Single-residue changes in a nanobody against a MarR family transcriptional regulator

Target, a MarR family transcriptional regulator: MIKLKRVYLDAEEEDGFRILVDRLWPRGISKEKAHLDLWLKEIAPSNEARKAFDHVPERFASFAKKYQQELSFEEEKTRAVSELTQLMKEHPVITFVYGAKNEHQNHAVVLKEFIEKEVYK

Starting nanobody (VHH): DVQLVESGGGLVQAGGSLRLSCAASGFTLSDYHAYWGRQAPGKGREWVSGINHITTATYYADSVKGRFTISRDNAKNTLYLQMNNLKPEDTALYYCARKDISNGLKDYWGQGTQVTVSS

The two are predicted to dock like this:
């Protein structure tokens, strides 16, 4: 099971294995408060993709397609996807932790969908 | 043995078209993300186009969007690249490859087929 949670919300036991999926450390939160089991920055969108999106809602569809391309074909990301799929076999619940303010239009949502489809193959 | 064999390259005038084929053997092509790359003389390898094996979504480098189309025929275990409105800058050795996400470590590449676009 994959859950999504903003890093600024309190960690809960029900979160299971907590993975930060941002490339940069989120501002204003300590390591102690974040309670992360892993920082998997290699799985985050490229800086190019993030800057082109710039949190503009109308650009989210093109961002999602670009990020899915990166997850499918970039060496750094395919290695990270492989590591993540292995962790899913070991942990019943994994939570992708992210900093983005928009809970519905962010890279963690795209990642969750991609990984769930990869596992079902 | 895993093998990828490209064909369909050649000499073509600018504005022309070519269709490349990549016959896969030793594995099922649709079990992997597959892509075309190219290498122009004196330059590094450039990713051109890919197809997601699960969703069948297709992706293109900006330099070829609208001109190139990737497709896959699962019955023939073959990947295709339809190249239209060819330009001299498309001149390169074109190769197909599979991406092995489960290992994340190693792509398998074919030997490539030469495409030469004259002005």
């Amino acid at each position: 099971m994959i859950k999504l949670k903003r890093v600024y919300l309190d960690a809960e036991e029900e979160d299971g294995f907590r993975i930060l999926v941002d490339r940069l450390w989120p501002r204003g939160i300590s390591k102690e408060k974040a309670h992360l089991d892993l920082w998997l920055k290699e799985i985050a969108p490229s800086n190019e993709a993030r800057k082109a999106f710039d949190h503009v809602p109308e650009r989210f569809a093109s961002f999602a397609k670009k990020y899915q391309q990166e997850l499918s074909f970039e060496e750094e990301k395919t290695r990270a996807v492989s590591e993540l799929t292995q962790l899913m076999k070991e942990h019943p619940v994994i939570t992708f932790v992210y900093g983005a303010k928009n809970e519905h239009q962010n890279h963690a949502v795209v990642l969750k969908e991609f990984i769930e489809k990869e596992v079902y193959k | 043995d895993v093998q990828l064999v490209e064909s369909g390259g050649g000499l073509v005038q600018a504005g022309g078209s070519l269709r490349l084929s990549c016959a896969a053997s030793g594995f099922t092509l649709s079990d992997y993300h597959a892509y075309w790359g190219r290498q122009a003389p004196g330059k590094g390898r450039e990713w051109v186009s890919g197809i997601n094996h699960i969703t069948t979504a297709t992706y293109y480098a900006d330099s070829v969007k609208g001109r190139f189309t990737i497709s896959r025929d699962n019955a023939k275990n073959t990947l295709y690249l339809q190249m239209n409105n060819l330009k001299p800058e498309d001149t390169a050795l074109y190769y197909c490859a599979r991406k092995d996400i489960s290992n994340g470590l190693k792509d398998y590449w074919g030997q490539g087929t030469q495409v030469t676009v004259s002005s």

The site was a mostly helical surface of the target. In the starting complex, binder His33, Tyr35, Trp47, Tyr59 and Lys99 gathered around target Phe73. CDR2 also reached target Lys117, Glu118 and Lys121, while CDR3 lay against target Thr78 and Val81. Residues are numbered sequentially along each chain, not by an antibody scheme. All structures and outcomes were computed, and none was measured. Each trial made one change to the running best, initially the starting design.

In trial 1, variant K106I had far lower predicted affinity than the running best. Binder Lys106 in CDR3 had made no consistent contact with the target, yet with isoleucine the complex could not be modelled reliably. The contacts did not explain the loss.

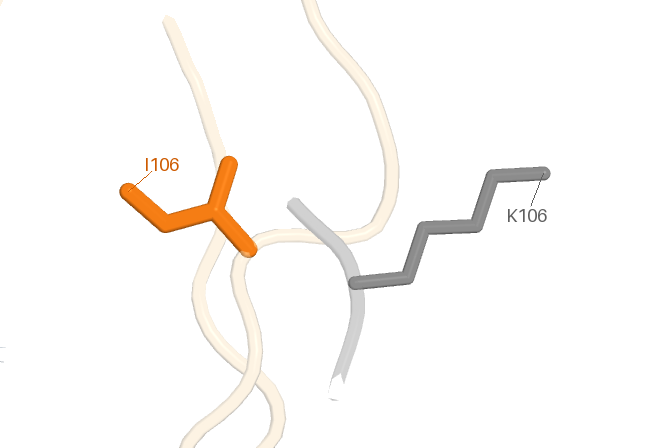
K106I laid onto the earlier pose, with the old side chain gray and the new one orange; target residues, blue in these close-ups, were too distant to draw. These views use one predicted model apiece and draw its polar contacts as dashes; the description keeps to bonds found in a majority of the models.

Y59D, in trial 2, amounted to a large loss for predicted binding. Binder Tyr59 in CDR2 had rested against target Lys65, Gln69 and Phe73, and the aspartate variant found no dependable placement. A short, charged side chain probably could not replace a ring spanning successive helical turns.

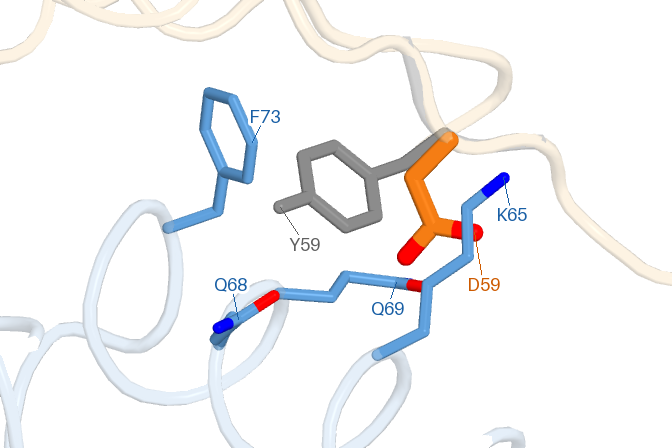
Y59D laid onto the earlier pose, with target Lys65, Gln68, Gln69 and Phe73.

After K99Y in trial 3, modelled binding was sharply reduced. Binder Lys99 in CDR3 had lain against target Phe73 and Thr78 and hydrogen-bonded to the Phe73 backbone. With tyrosine the binding mode became uncertain, suggesting that a rigid ring fitted poorly where the flexible, positively charged chain had been.

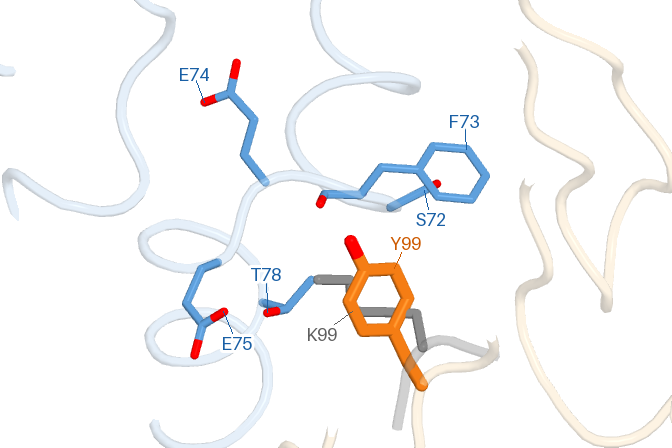
K99Y laid onto the earlier pose, with target Ser72, Phe73, Glu75 and Thr78.

In trial 4, the H53R change boosted predicted affinity and was carried forward. Binder His53 in CDR2 had leaned on target Lys121, whereas arginine formed a salt bridge with target Glu118. Binder Asn103 gained a backbone hydrogen bond to target Ser82, although binder Ile54 lost its packing with target Lys117, and binder Ile101 with target Thr78 and Val81. The new charge pair plausibly helped outweigh those losses.

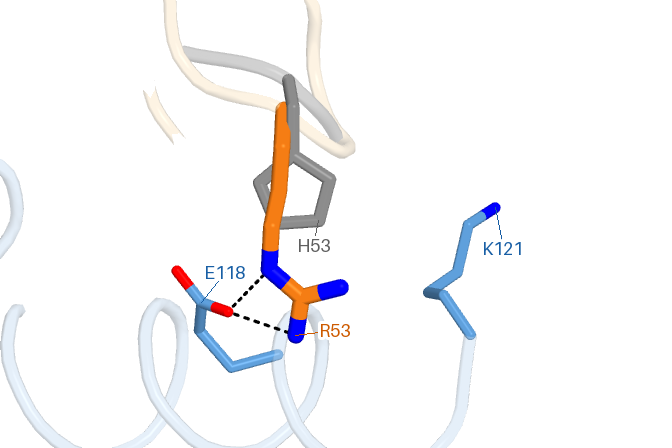
H53R with target Glu118 and Lys121.

A34V in CDR1, tested in trial 5, disfavored predicted binding. Both alanine and valine only grazed target Phe73. Elsewhere, binder Thr58 lost its backbone hydrogen bond to target Lys65, binder Tyr59 left target Gln68, binder Ile54 exchanged target Lys121 for Lys117, and binder Ile101 regained target Val81. The branched side chain may have acted indirectly by shifting the loops.

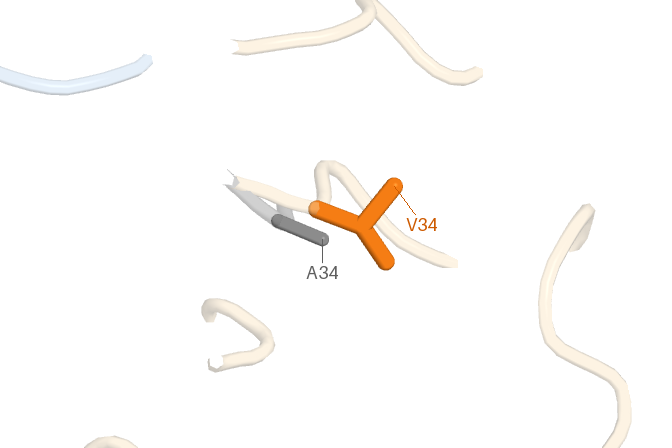
A34V, with no target residue near enough to draw.

In trial 6, variant L105G showed higher computed affinity than the running best and replaced it. Binder Leu105 in CDR3 had no persistent target contact, and glycine only brushed target Thr78 and Ser82. However, Thr78 gained a hydrogen bond from binder Lys99 and packing from binder Ile101, and binder Arg53 bonded to the backbone of target Glu118. The bond from binder Asn103 to Ser82 was lost. Removing the leucine side chain probably let CDR3 settle against the helix.

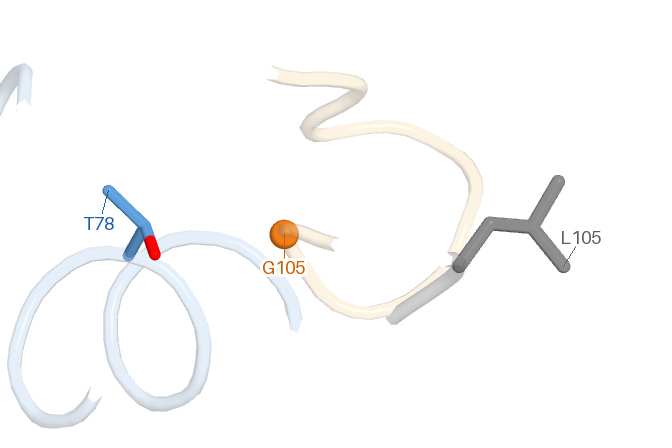
L105G with target Thr78, the old binder laid onto the new pose.

Trial 7, I101Q, represented a loss for predicted binding. Binder Ile101 had covered target Thr78, Val81 and Ser82 and made a backbone hydrogen bond to Ser82, which glutamine scarcely reached. Hydrogen bonds from binder Lys99 to Thr78 and binder Gly104 to Ser82 also disappeared, although binder Asn103 regained its bond. A polar amide appeared to be a poor substitute for a branched hydrocarbon on this partly nonpolar patch.

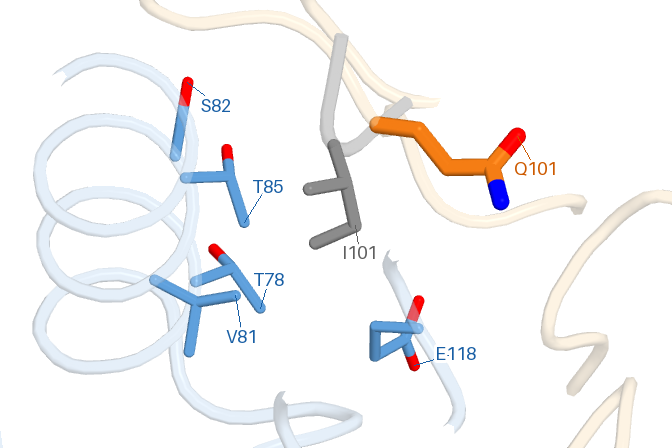
I101Q with target Thr78, Val81, Ser82, Thr85 and Glu118.

Computed binding after G104D, in trial 8, was greatly reduced. Binder Gly104 had made a backbone hydrogen bond to target Ser82, while aspartate held no lasting contact. Binder Lys99 lost its bond to target Thr78, and binder Ile101 came away from target Thr78 and Val81. This part of CDR3 may have required the small size or backbone freedom of glycine.

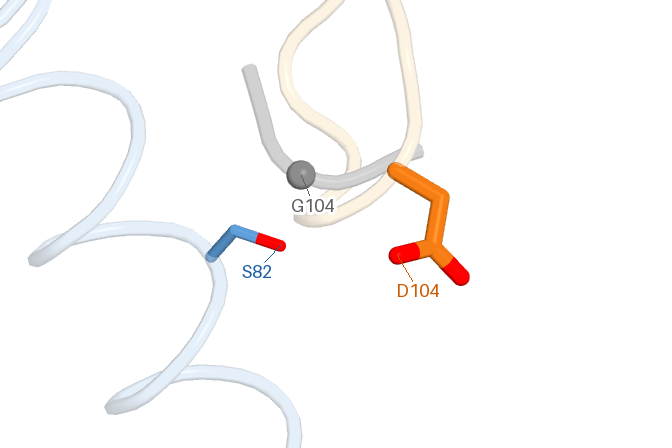
G104D with target Ser82.

The N52T change in trial 9 raised predicted affinity and joined H53R+L105G in the running best. Binder Asn52 in CDR2 had hydrogen-bonded to target Ser72; threonine instead sat against target Phe73 and Glu118 and hydrogen-bonded to the latter. Its methyl and hydroxyl groups seemed well matched to a ring beside a carboxylate. Neighboring contacts rearranged: binder His33 exchanged a hydrogen bond to Glu118 for packing, binder Ile54 gained a backbone bond to Glu118, and binder Arg53 lost its salt bridge but bonded to the backbone of target Val119. Binder Lys99 lost its bond to target Thr78.

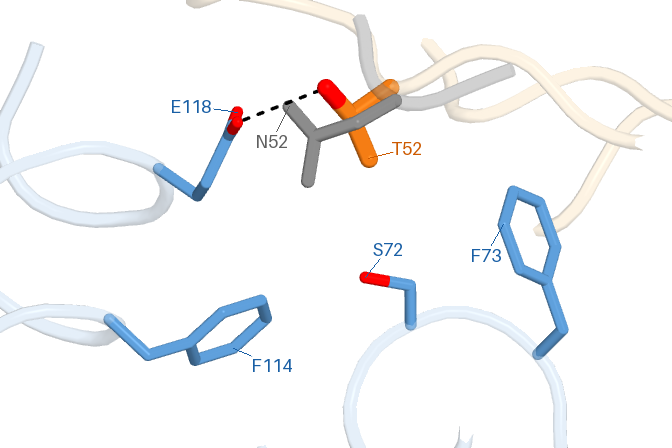
N52T with target Ser72, Phe73, Phe114 and Glu118.

In trial 10, K99Q in CDR3 strongly disfavored modelled binding. Glutamine kept the lysine's contact with target Thr78 but not with Phe73, and new packing of binder Ile101 against target Ser72 and Phe114 did not compensate. Together with K99Y, this suggested a need for the reach of lysine and perhaps its charge, since target Glu75 lay nearby.

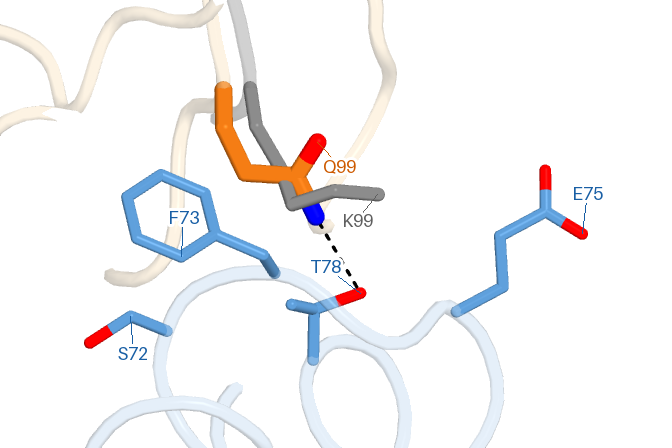
K99Q with target Ser72, Phe73, Glu75 and Thr78.

Variant S102L, in trial 11, had higher predicted affinity and became the running best. Binder Ser102 in CDR3 had only skimmed target Ser82. Leucine made a backbone hydrogen bond to that residue and rested its side chain on target Val119. Pairing two aliphatic side chains probably buried more nonpolar surface and steadied the loop.

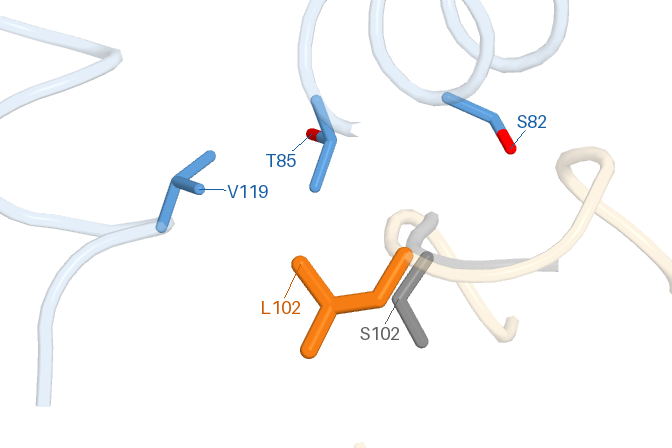
S102L with target Ser82, Thr85 and Val119.

Y59N, in trial 12, was a large loss for computed binding. Binder Tyr59 had stretched across target Lys65, Gln68, Gln69 and Phe73, whereas asparagine retained only Gln69. Because this neutral replacement fared badly, as aspartate had, the missing ring was a likelier explanation than charge alone.

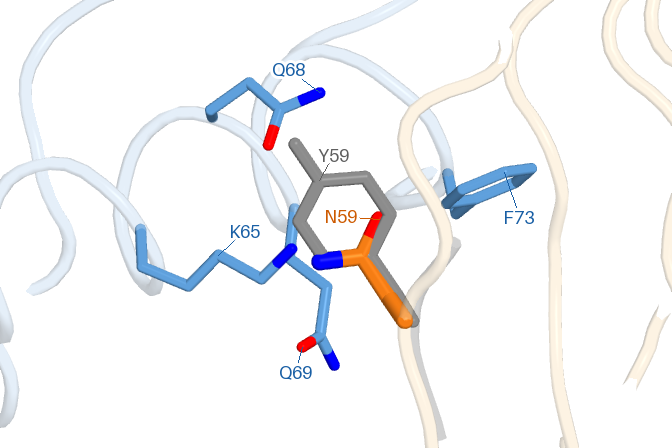
Y59N with target Lys65, Gln68, Gln69 and Phe73.

After G105Q in trial 13, predicted binding was essentially unchanged, and glycine was retained. Binder Gly105 had made glancing contact with target Thr78, Arg79 and Ser82, while glutamine had no stable partner. A backbone hydrogen bond to Ser82 passed from binder Leu102 to Ile101. The earlier gain at position 105 therefore seemed to reflect the removal of leucine more than a need for glycine.

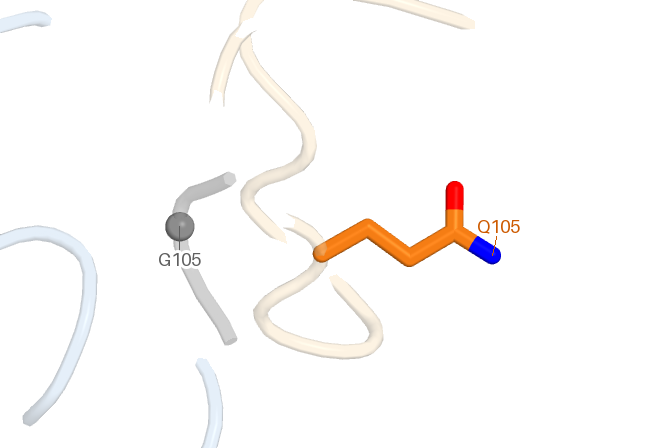
G105Q, the old binder laid onto the new pose, with no target residue near enough to draw.

The I54R change in trial 14 left modelled affinity about the same and was not kept. Like isoleucine, arginine at this CDR2 position contacted target Glu118 and Lys121 and made a backbone hydrogen bond to Glu118. It added a bond to the backbone of target Tyr120, but binder Arg53 lost its bond to target Val119, and these effects may have cancelled.

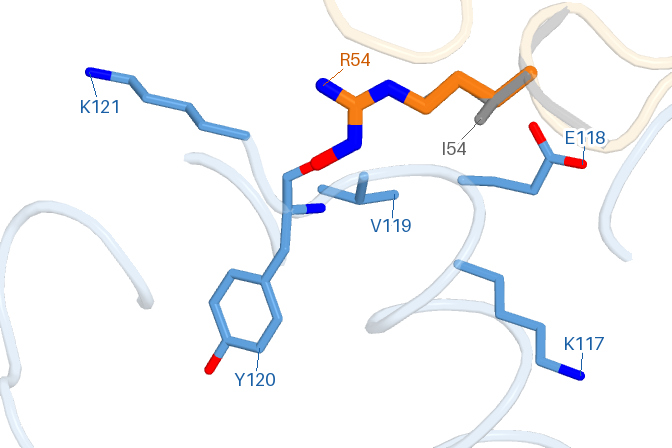
I54R with target Lys117, Glu118, Val119, Tyr120 and Lys121.

In trial 15, I101S in CDR3 worked against predicted binding. In the running best, binder Ile101 shared a backbone-to-backbone hydrogen bond with target Ser82. Serine contacted target Thr78 instead, and binder Leu102 also lost its bond to Ser82, although binder Lys99 regained one to the backbone of target Phe73. The isoleucine side chain may have served to position the loop backbone.

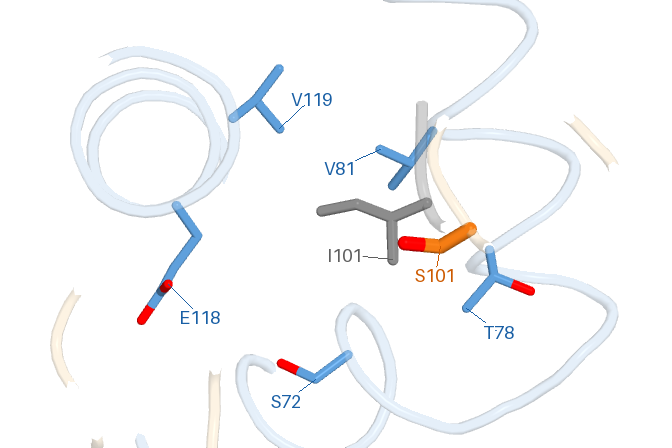
I101S with target Ser72, Thr78, Val81, Glu118 and Val119.

Variant G50N, in trial 16, had far lower computed affinity than the running best. Binder Gly50, at the start of CDR2, had been in marginal contact with target Phe73, and with asparagine no convincing complex emerged. The absence of a side chain probably left room for the target's ring.

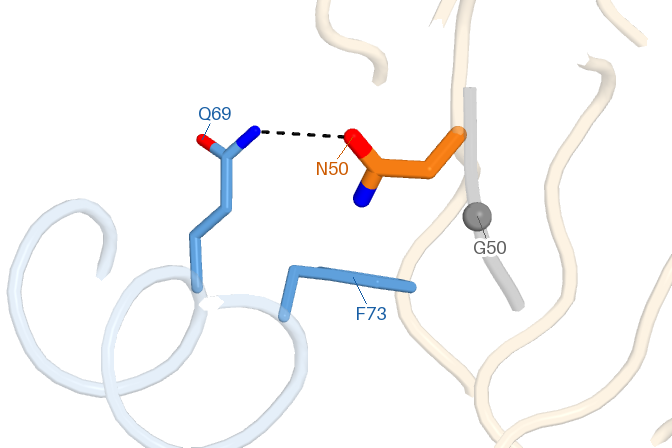
G50N with target Gln69 and Phe73.

G50Y, in trial 17, was likewise a large loss for predicted binding. Tyrosine in place of the glycine bordering target Phe73 left the binder without a reliable orientation. The failure of both an amide and an aromatic ring pointed to crowding more than polarity.

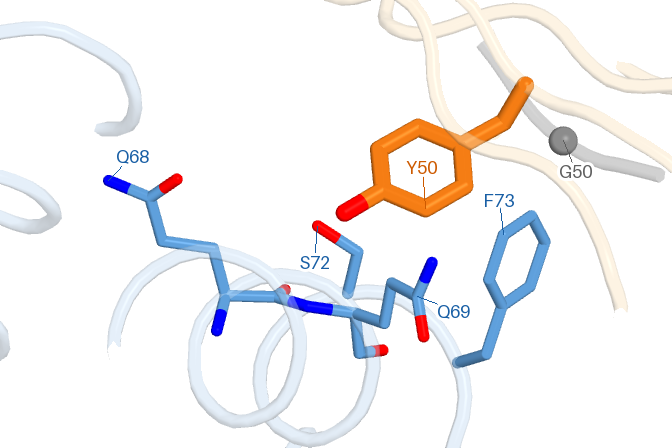
G50Y with target Gln68, Gln69, Ser72 and Phe73.

Modelled binding after H33L, in trial 18, was reduced. Binder His33 in CDR1 had touched target Ser72, Phe73 and Glu118, and leucine lost Glu118. Binder Leu102 also left target Val119, while binder Ile101 gained target Val81 and Phe114. A flat, polar imidazole presumably suited the space between ring and carboxylate better than a purely nonpolar chain.

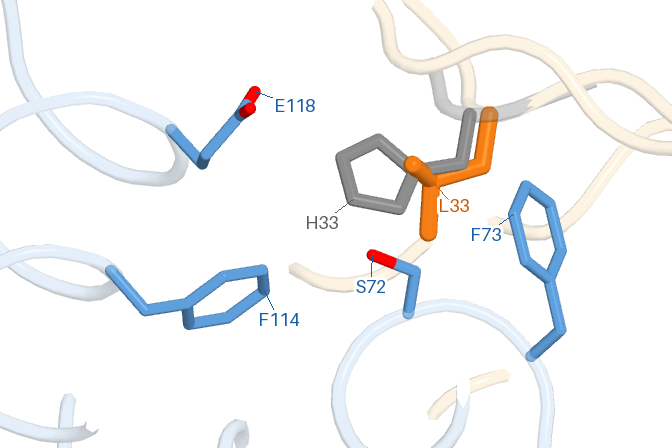
H33L with target Ser72, Phe73, Phe114 and Glu118.

In trial 19, the I101T change compromised predicted affinity. Like serine, threonine contacted target Thr78 and gave up the backbone bond to target Ser82. Binder Leu102 again lost its bond to Ser82, and binder Lys99 again bonded to the backbone of target Phe73. Since threonine is branched like isoleucine, branching alone appeared insufficient, and the three polar replacements together implied a preference for nonpolar bulk.

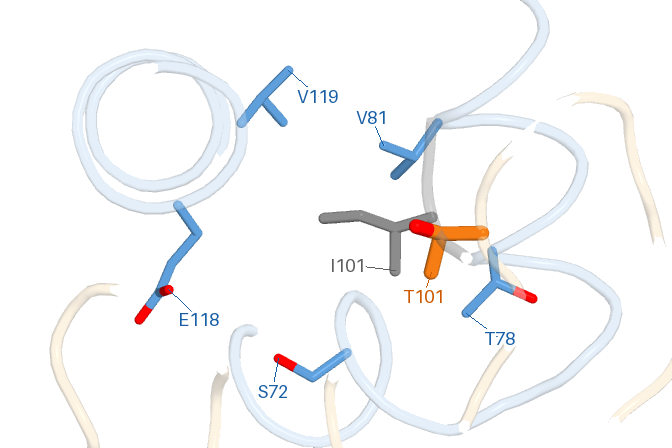
I101T with target Ser72, Thr78, Val81, Glu118 and Val119.

The best design overall carried N52T+H53R+S102L+L105G. It was predicted to bind far better than the starting design, and its interface was modelled with confidence.

Final nanobody: DVQLVESGGGLVQAGGSLRLSCAASGFTLSDYHAYWGRQAPGKGREWVSGITRITTATYYADSVKGRFTISRDNAKNTLYLQMNNLKPEDTALYYCARKDILNGGKDYWGQGTQVTVSS

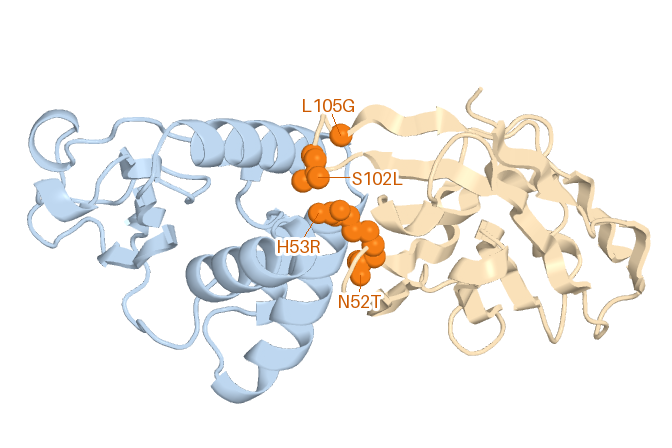
The whole final complex, with the target pale blue, the binder pale orange and the side chains differing from the start as orange spheres.

The predictions favored a binder that enclosed target Phe73. This called for a broad aromatic side chain at binder position 59, lysine at 99, histidine at 33 and glycine at 50. Binder Tyr35 and Trp47 completed the enclosure but were not varied. Around target Glu118, they favored a small hydroxyl-bearing threonine at binder position 52 and a long hydrogen-bond donor, arginine, at 53, while position 54 accepted isoleucine or arginine. Binder Thr55 also bonded to Glu118, and binder Asp31 formed a salt bridge with target Lys121, though neither was tested.

In CDR3, the predictions favored backbone hydrogen bonds to target Ser82, supported by aliphatic side chains at binder positions 101 and 102, glycine at 104, and glycine or glutamine in preference to leucine at 105. The changes to avoid were short polar residues at binder position 59, polar residues at 101, added bulk at 34 or 50, leucine at 33, aspartate at 104, and tyrosine or glutamine at 99. Isoleucine in place of binder Lys106 was also strongly disfavored, showing that a residue without a steady target contact was not necessarily free to change.